# Shaping a nanobody against a bacterial ferredoxin

The target is a bacterial ferredoxin, a small iron-sulfur electron carrier, and the binder is a 119-residue nanobody. Every structure and binding effect described here is calculated, with no experiment behind it.

Target sequence: MTHVVTANCQACRFTDCVTVCPVACFHGDEERLYIDPDVCVDCSACIPACPVGAIKEEFDLSGDEEEWIQINAEKASDLPVIRSKQPPLPTADARRSELGLN

Starting nanobody: EVQLVESGGGVVQPGGSLRLSCAASGSSVSRFNTAWYRQAPGKQRELVALITRTGFTYSADSVKGRFTISRVNAKDTVYLQMNSLRPEDTALYYCYMFNFTEEEDLEYWGQGTLVTVSS

Computed backbone of the complex, before any changes:
Amino acid sequence: MTHVVTANCQACRFTDCVTVCPVACFHGDEERLYIDPDVCVDCSACIPACPVGAIKEEFDLSGDEEEWIQINAEKASDLPVIRSKQPPLPTADARRSELGLN
Amino acid sequence: EVQLVESGGGVVQPGGSLRLSCAASGSSVSRFNTAWYRQAPGKQRELVALITRTGFTYSADSVKGRFTISRVNAKDTVYLQMNSLRPEDTALYYCYMFNFTEEEDLEYWGQGTLVTVSS
């Protein structure tokens, strides 16, 4: 089993989750993060760290979120590891407001 | 400079208990997330337990209910209490402290302490 970065990370990329990951399983592009399922150890420490609730256990995904399982796996293989906290994207606060997570 | 010193390993019979310590010098343990890893002969290193800077704790399924991680900031020490030990817990146990922020990327490994559970 693994954890999955879902749609809420899009245009946010707060990266708080990265700081608590003991195995550096997060990868990223200019818009969001992805979890490498082959590296993740299922510790769940990243879930409470995310300000927009973007990270879920695979079992907790809703039906419309299941596509993120494959997206995380495929994108992580093509993108650089993100090991360190970065500034959130300039759009992060607006995206958080759109999600109703003020 | 920051150094980690593990201690508390040894030989114990099945069902016994040990308490591993990871003492930090040169910095406060409150600045770090801390993990314990172990590596048995011929096997890959595996995560055993984690305590984050904010106090979130995790133990691997293989040791859940038997191993407990804790931190005492006043002693700059992180502990791994190991109860109900089994022969499959025999391994070299490593302390790992890390904090990756915008300003600094910190990570330190201890030298390892050997735990042998013999039947």

Numbering runs sequentially along each chain and follows no antibody scheme.

The starting design sits across three stretches of the target. At target T19 to P22, the nanobody's N33 and Y37 hydrogen-bond to the backbone of T19 and P22, while its L50, T52 and F98 cover the surface from V20 to P22. At a neighbouring target loop, F56 and Y58 of CDR2 rest against C43, S44, A45 and P48.

CDR3 follows the third stretch, target R83 to P87. Its F100 lies against R83 and S84 and makes a main-chain hydrogen bond with K85, and E102 runs along K85 to P87. The nanobody's D105 hydrogen-bonds to S84, and its E107 forms a salt bridge with R83. Each change below is made in the nanobody, on whichever design leads at the time.

## Round 1: T52D and Y96F

With T52D and Y96F, predicted affinity is lower than for the starting design. T52 had leaned on target V20, while Y96 only grazed P22 and R83. The variant cannot be placed reliably, but putting a carboxylate against a valine is a plausible cost, since nothing there would repay its lost water.

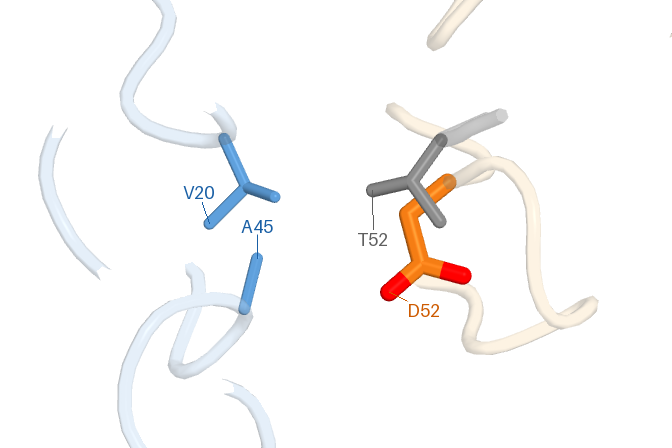
T52D beside target V20 and A45, with the old side chain in gray, the new one in orange and target residues in blue. Here and below, any dashes link polar atoms that lie close in one sampled model; only those that persist from model to model count as bonds in the text.

## Round 2: F100D and D105L

Combining F100D with D105L is expected to hurt, and leaves the binding geometry uncertain. Aspartate lacks the broad face that F100 laid against target R83 and S84, and leucine cannot reproduce the hydrogen bond from D105 to S84. Either loss could matter. The starting design stays ahead.

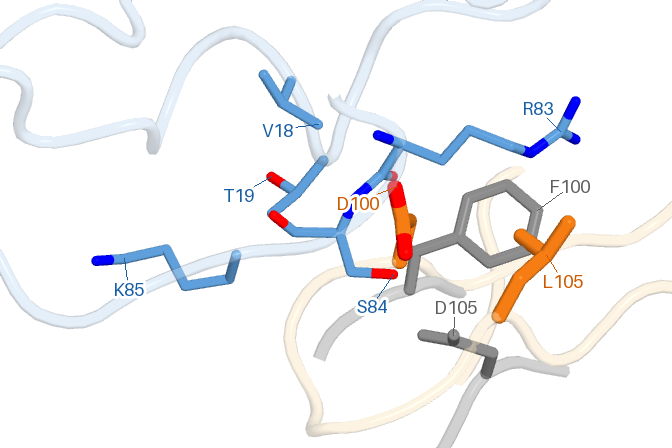
F100D and D105L near target T19 and R83 to K85, with the variant overlaid on the earlier design's pose.

## Round 3: T52V and F56Y

The variant with T52V and F56Y is expected to be a stronger binder. Valine keeps the contact with target V20, offering a methyl where threonine had a hydroxyl. Tyrosine keeps the ring against S44, A45 and P48 and adds a hydrogen bond to the C43 backbone. Both fit their surroundings, though their shares of the gain cannot be separated. This becomes the current lead.

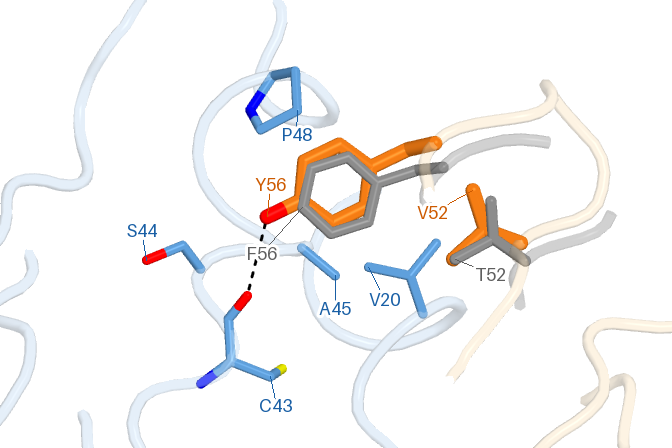
F56Y and T52V with target V20, C43, S44, A45 and P48.

## Round 4: R31N and D105E

R31N together with D105E improves predicted binding, and both are carried forward. Position 31 in CDR1 has no lasting contact with the target in either form, and E105 hydrogen-bonds to target S84 just as D105 did. Glutamate's extra reach may ease that bond, but the contacts show no clear cause.

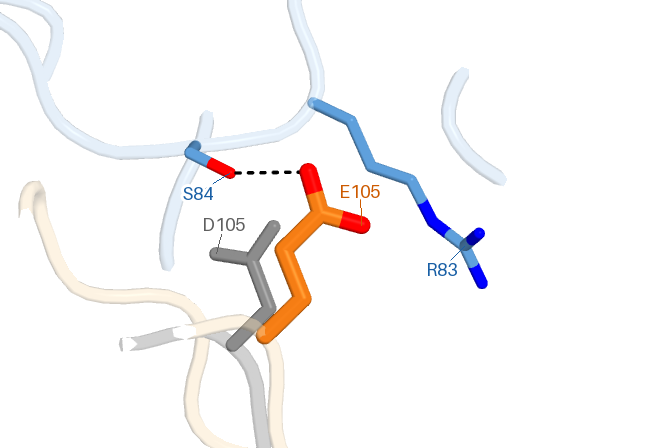
D105E next to target R83 and S84.

## Round 5: L50F and E107Y

L50F with E107Y is predicted to be very damaging. L50 sat against target P22, where a rigid ring may be too bulky, and tyrosine gives up the charge that paired E107 with target R83. With no dependable model of this complex, both explanations remain inferences.

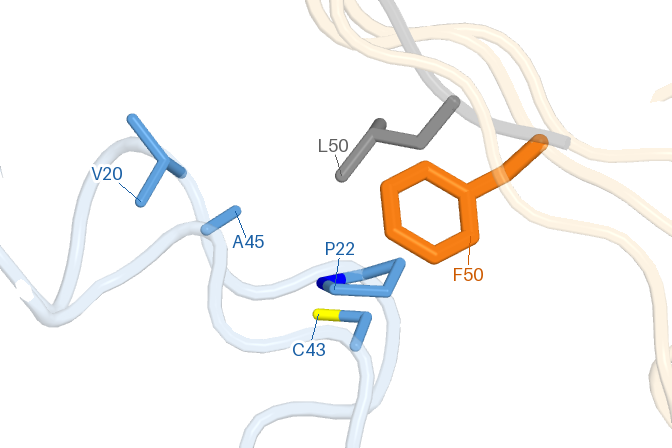
L50F among target V20, P22, C43 and A45.

## Round 6: V52L and Y56F

After V52L and Y56F, predicted binding is reduced. Leucine still meets target V20, but F56 loses the hydrogen bond to the C43 backbone and the contact with P48. Elsewhere, the nanobody's Y58 gains a bond to the V41 backbone while its F100 loses the one to K85. The result fits a useful role for the Y56 hydroxyl, although the larger residue at 52 may also shift the fit.

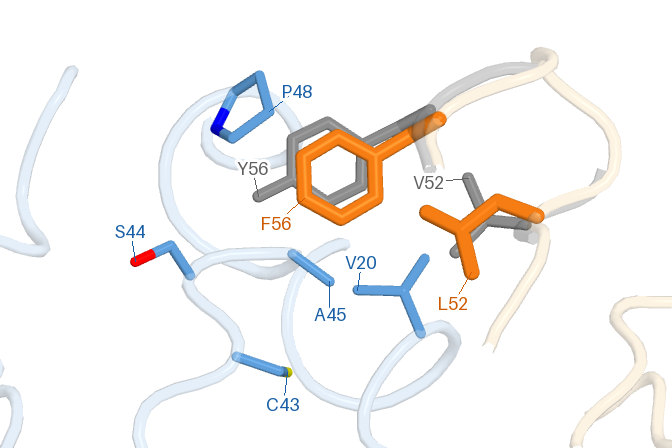
Y56F and V52L facing target V20, C43 to A45 and P48.

## Round 7: V52Q, Y58S and F98D

Predicted affinity is far lower with V52Q, Y58S and F98D, and no convincing placement emerges. The original residues covered target V20, C43 and the V20 to P22 stretch, respectively. Replacing them all with polar or charged groups probably strips away much of the interface's hydrophobic centre.

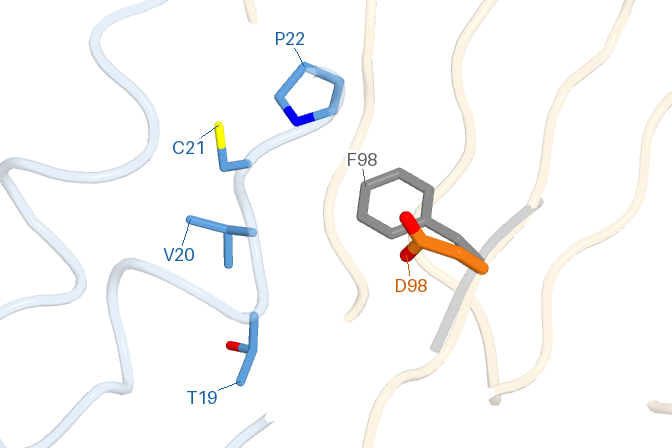
F98D by target T19 to P22, with the variant superimposed on the earlier design's pose.

## Round 8: L50P, Y56I and F100L

A design carrying L50P, Y56I and F100L is expected to be a much weaker binder. Its orientation is unresolved, but each stretch of the site is affected. Proline may distort the strand facing target P22, isoleucine has no hydroxyl for the C43 backbone, and leucine offers R83 and S84 less surface. The blame cannot be pinned on any one of them.

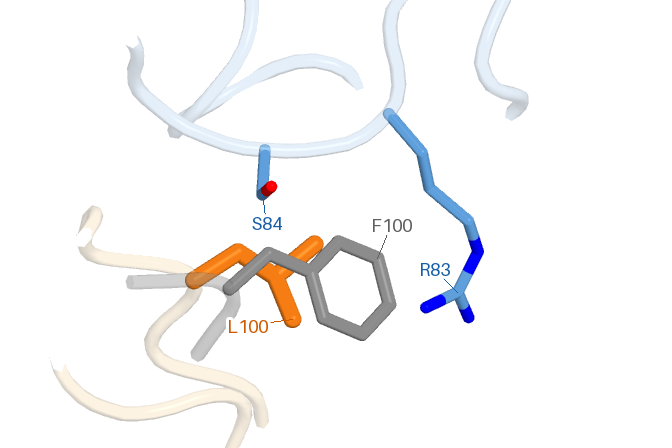
F100L alongside target R83 and S84.

## Round 9: Y56L and F100D

Y56L plus F100D is expected to hurt badly, with no trustworthy complex to inspect. Leucine cannot supply the hydrogen bond from Y56 to target C43, and aspartate removes the ring beside R83 and S84. Both variants with F100D have lost ground, which suggests that a nearby arginine is not enough to make an acid welcome.

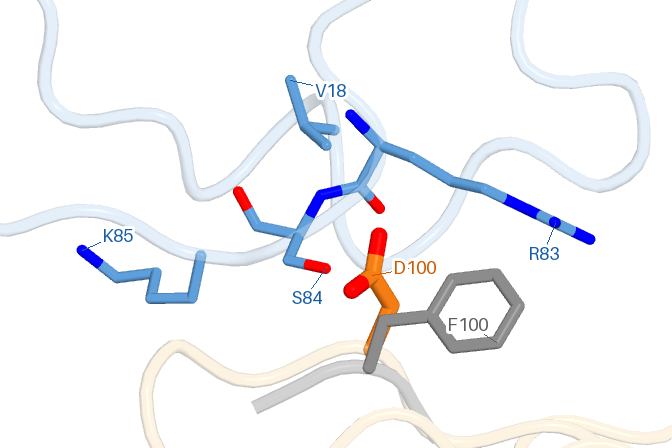
F100D near target V18 and R83 to K85, shown with the variant laid onto the earlier design's pose.

## Round 10: Y56L and Y58R

Predicted binding is reduced by Y56L and Y58R. L56 only brushes target A45 and P48, having lost the tyrosine's close fit and its bond to the C43 backbone. R58 now makes a bond to that backbone and lies against C43 and S44. Supplying the bond from another position apparently does not make up for the lost rings, and the round 4 design remains the current lead.

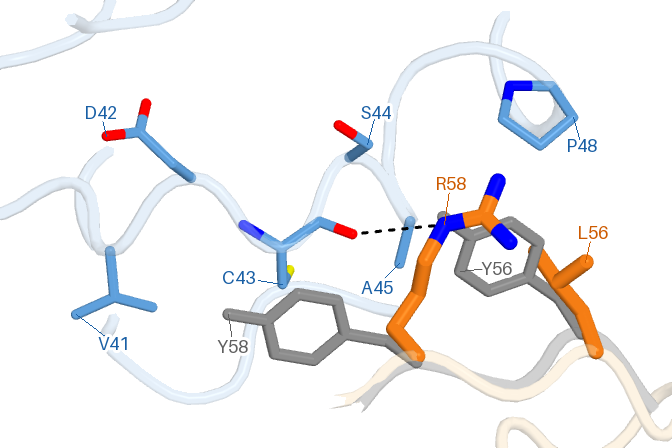
Y58R and Y56L along target V41 to A45 and P48.

## Round 11: F98L, F100V and T101S

The CDR3 changes F98L, F100V and T101S give sharply lower predicted affinity. T101 had only a glancing contact with target S84 and K85, so the likelier cause is shrinking the rings that covered V20 to P22 and R83 to S84. That would mean size matters as well as hydrophobicity, though the variant's pose is too uncertain to confirm it.

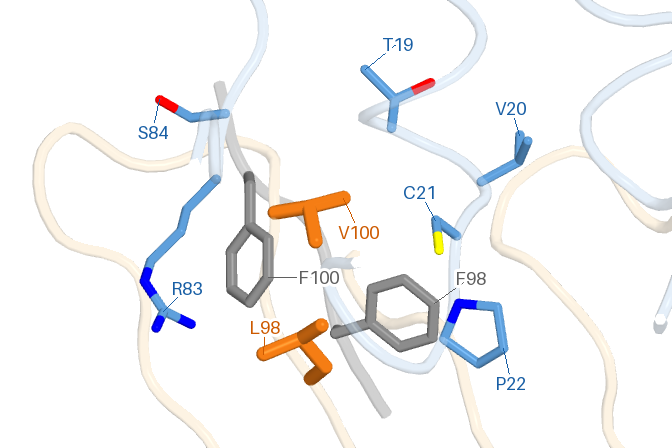
F100V and F98L with target T19 to P22, R83 and S84.

## Round 12: V52W and F100W

Introducing V52W and F100W is predicted to be highly damaging, and the nanobody finds no well-defined position. Tryptophan is far larger than the valine that fitted against target V20, and it also outgrows the phenylalanine beside R83 and S84. Crowding at either place is a reasonable guess.

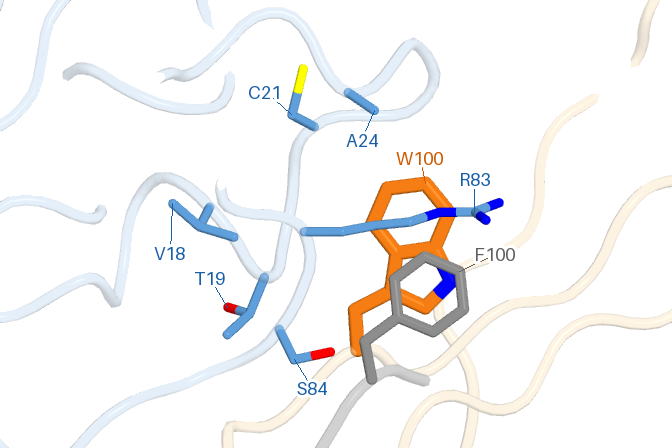
F100W near target V18, T19, C21, A24, R83 and S84, with the variant placed on the earlier design's pose.

## Round 13: Y96R, F98W and E102L

Y96R, F98W and E102L are together predicted to be advantageous. W98 stays on target P22 and, in place of contacts with V20 and C21, hydrogen-bonds to the T19 backbone, as an indole NH can and a phenyl ring cannot. L102 lays a nonpolar side chain along K85, Q86 and P87, where glutamate had most recently reached Q86 and P87. R96 remains peripheral, just skimming C21 and P22.

The neighbours adjust too. The nanobody's F100 trades its contacts with target R83, S84 and K85 for T19, and its Y58 gains a bond to the V41 backbone. The credit belongs to the whole set, which becomes the current lead.

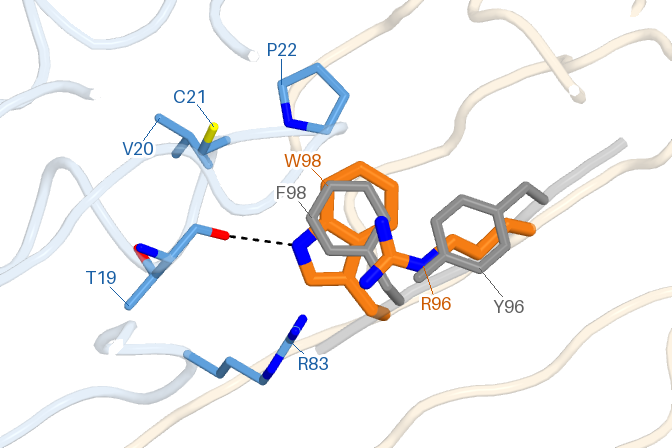
F98W and Y96R beside target T19 to P22 and R83.

## Round 14: Y58G, F100I and L102F

With Y58G, F100I and L102F, the design is expected to be a weaker binder. I100 keeps target T19 and adds S84, and F102 covers the same K85 to P87 stretch as leucine. The visible loss is at 58, where glycine forfeits the V41 backbone bond and most of the contact with C43. The nanobody's L47, L50 and Y56 pick up V41, C43 and P48, respectively, seemingly without compensating.

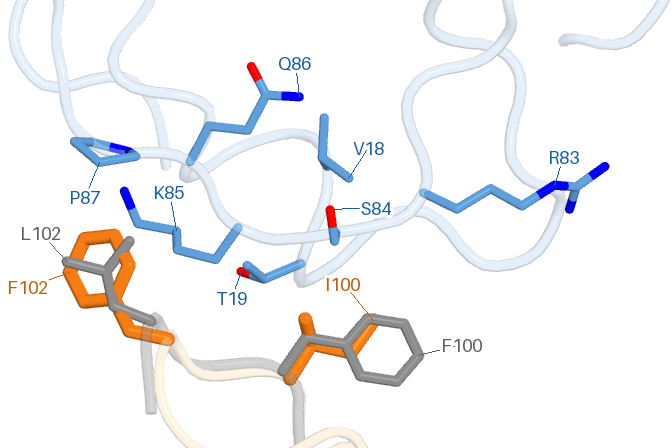
F100I and L102F with target V18, T19 and R83 to P87.

## Round 15: W98T and L102M

Predicted binding is greatly reduced by W98T and L102M. Threonine keeps neither the T19 backbone bond nor the P22 contact, while methionine holds target Q86 and P87 but releases K85. The nanobody's F100 moves from T19 back to R83. Its R96 gains a bond to the P22 backbone but comes close to the like-charged R83. Losing the tryptophan looks like the main cost.

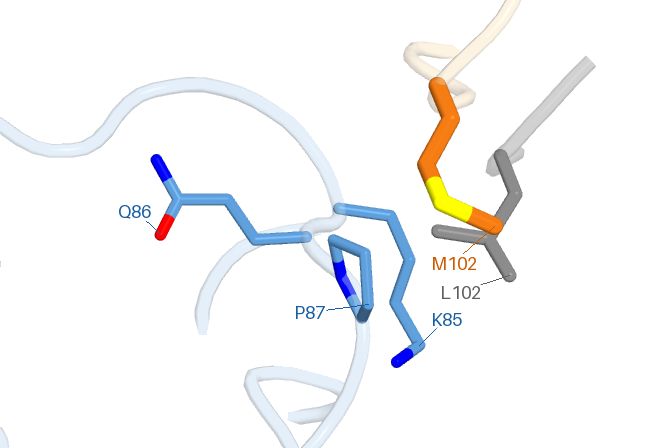
L102M against target K85, Q86 and P87.

## Round 16: N31R, R53S and N99L

N31R, R53S and N99L are expected to help, and all three enter the current lead, with position 31 back at its starting arginine. None of these positions touches the target consistently before or after, and the nanobody's E105 even loses its hydrogen bond to target S84. The contacts do not account for the gain, which could reflect an indirect effect on loop shape.

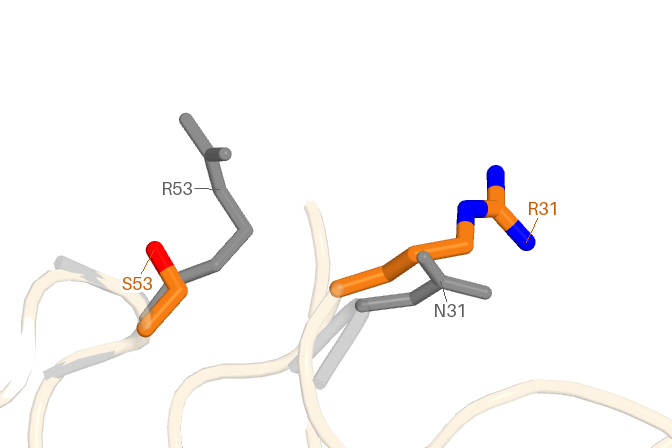
N31R and R53S, with no target residue near enough to be drawn.

## Round 17: F100L and T101L

F100L and T101L leave predicted binding essentially unchanged. L100 rests on target T19 as phenylalanine did, L101 stays at the fringe of K85, and the nanobody's E105 regains its bond to S84. Leucine at 100 featured in the large loss of round 8, but that came with other changes and while this position faced R83 and S84. Here it appears adequate, though with no gain the pair is not kept.

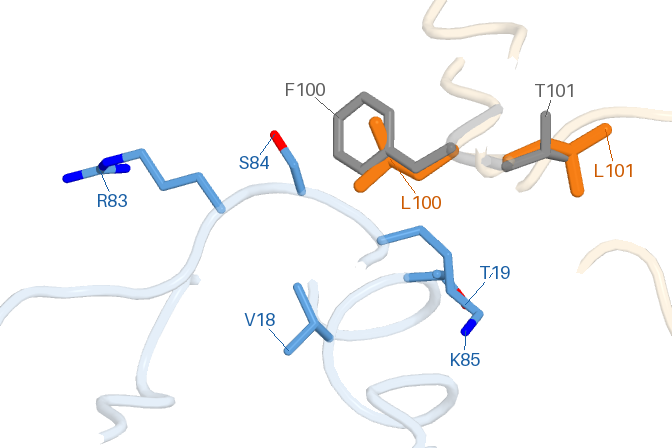
F100L and T101L near target V18, T19 and R83 to K85.

## Round 18: N33F, W98M and F100K

Predicted affinity is much lower for N33F, W98M and F100K, and the pose is poorly determined. N33 and W98 both hydrogen-bonded to the target's T19 backbone, which neither replacement side chain can do. Lysine also puts a positive charge where a ring covered T19, not far from target R83 and K85. The hold on T19 probably suffers from several sides at once.

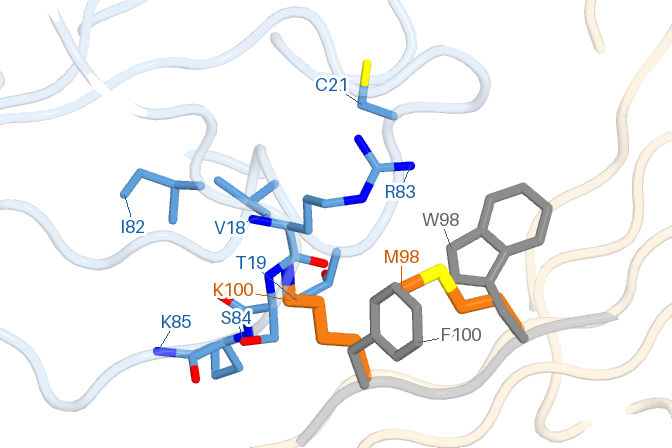
F100K and W98M around target T19, C21 and I82 to K85, with the variant overlaid on the earlier design's pose.

## Round 19: L50P and L102Y

Pairing L50P with L102Y is expected to give a far weaker binder. Y102 keeps target K85 to P87, reaches P88 and adds a hydrogen bond to K85, yet P50 loses contact with P22. As in round 8, proline at 50 accompanies a large drop, perhaps because it both uncovers P22 and disturbs the strand leading into CDR2. The changes are dropped.

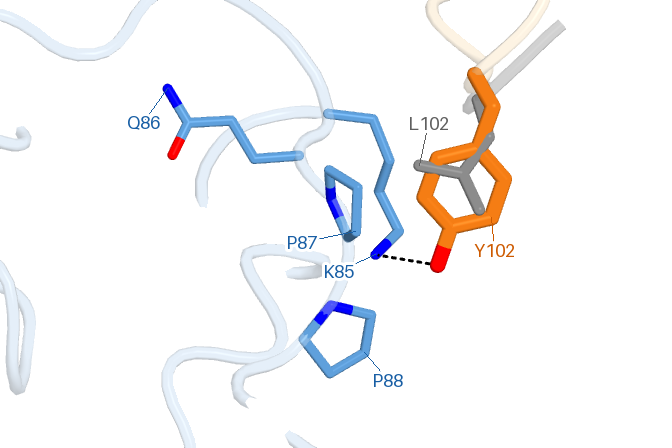
L102Y along target K85 to P88.

## The best design

The round 16 design is the best overall, with a confidently modelled interface and much higher predicted affinity than the start. It carries T52V, R53S, F56Y, Y96R, F98W, N99L, E102L and D105E.

Final nanobody: EVQLVESGGGVVQPGGSLRLSCAASGSSVSRFNTAWYRQAPGKQRELVALIVSTGYTYSADSVKGRFTISRVNAKDTVYLQMNSLRPEDTALYYCRMWLFTLEEELEYWGQGTLVTVSS

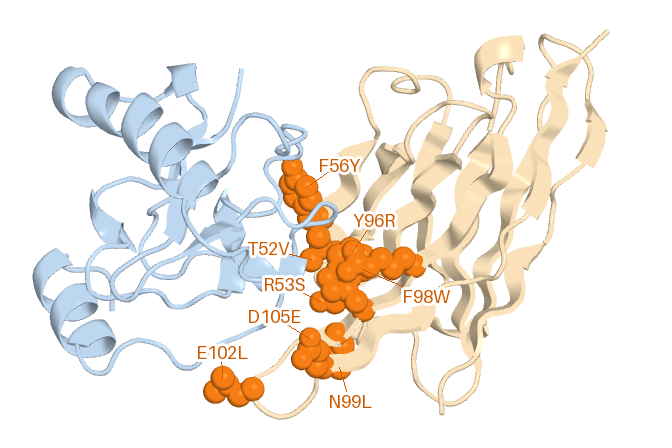
The whole final complex, with the target in pale blue, the nanobody in pale orange and side chains that differ from the start as orange spheres.

## What this ferredoxin wants from a binder

The predictions favor nonpolar cover combined with hydrogen bonds to the target's exposed backbone. At target T19 to P22, that means a large aromatic at nanobody position 98, preferably tryptophan, with N33 and Y37 bonding to the main chain. Leucines at 47 and 50 cover P22, and a compact valine at 52 suits V20. At target V41 to A45, tyrosines at 56 and 58 each provide both a ring and a backbone bond.

In CDR3, the models favor a hydrophobic residue at 100 against target T19, with phenylalanine or leucine serving in the final arrangement. Leucine at 102 fits along K85 to P87, and glutamate at 105 sits beside S84, where its hydrogen bond appears dispensable.

They disfavor charged, strongly polar or very bulky replacements at 52, charge at 100, proline at 50, and giving up the rings at 56, 58 or 98. Because every change came with others, these preferences are inferred from combinations, and the gain from positions outside the interface shows that direct contacts explain only part of the predicted affinity.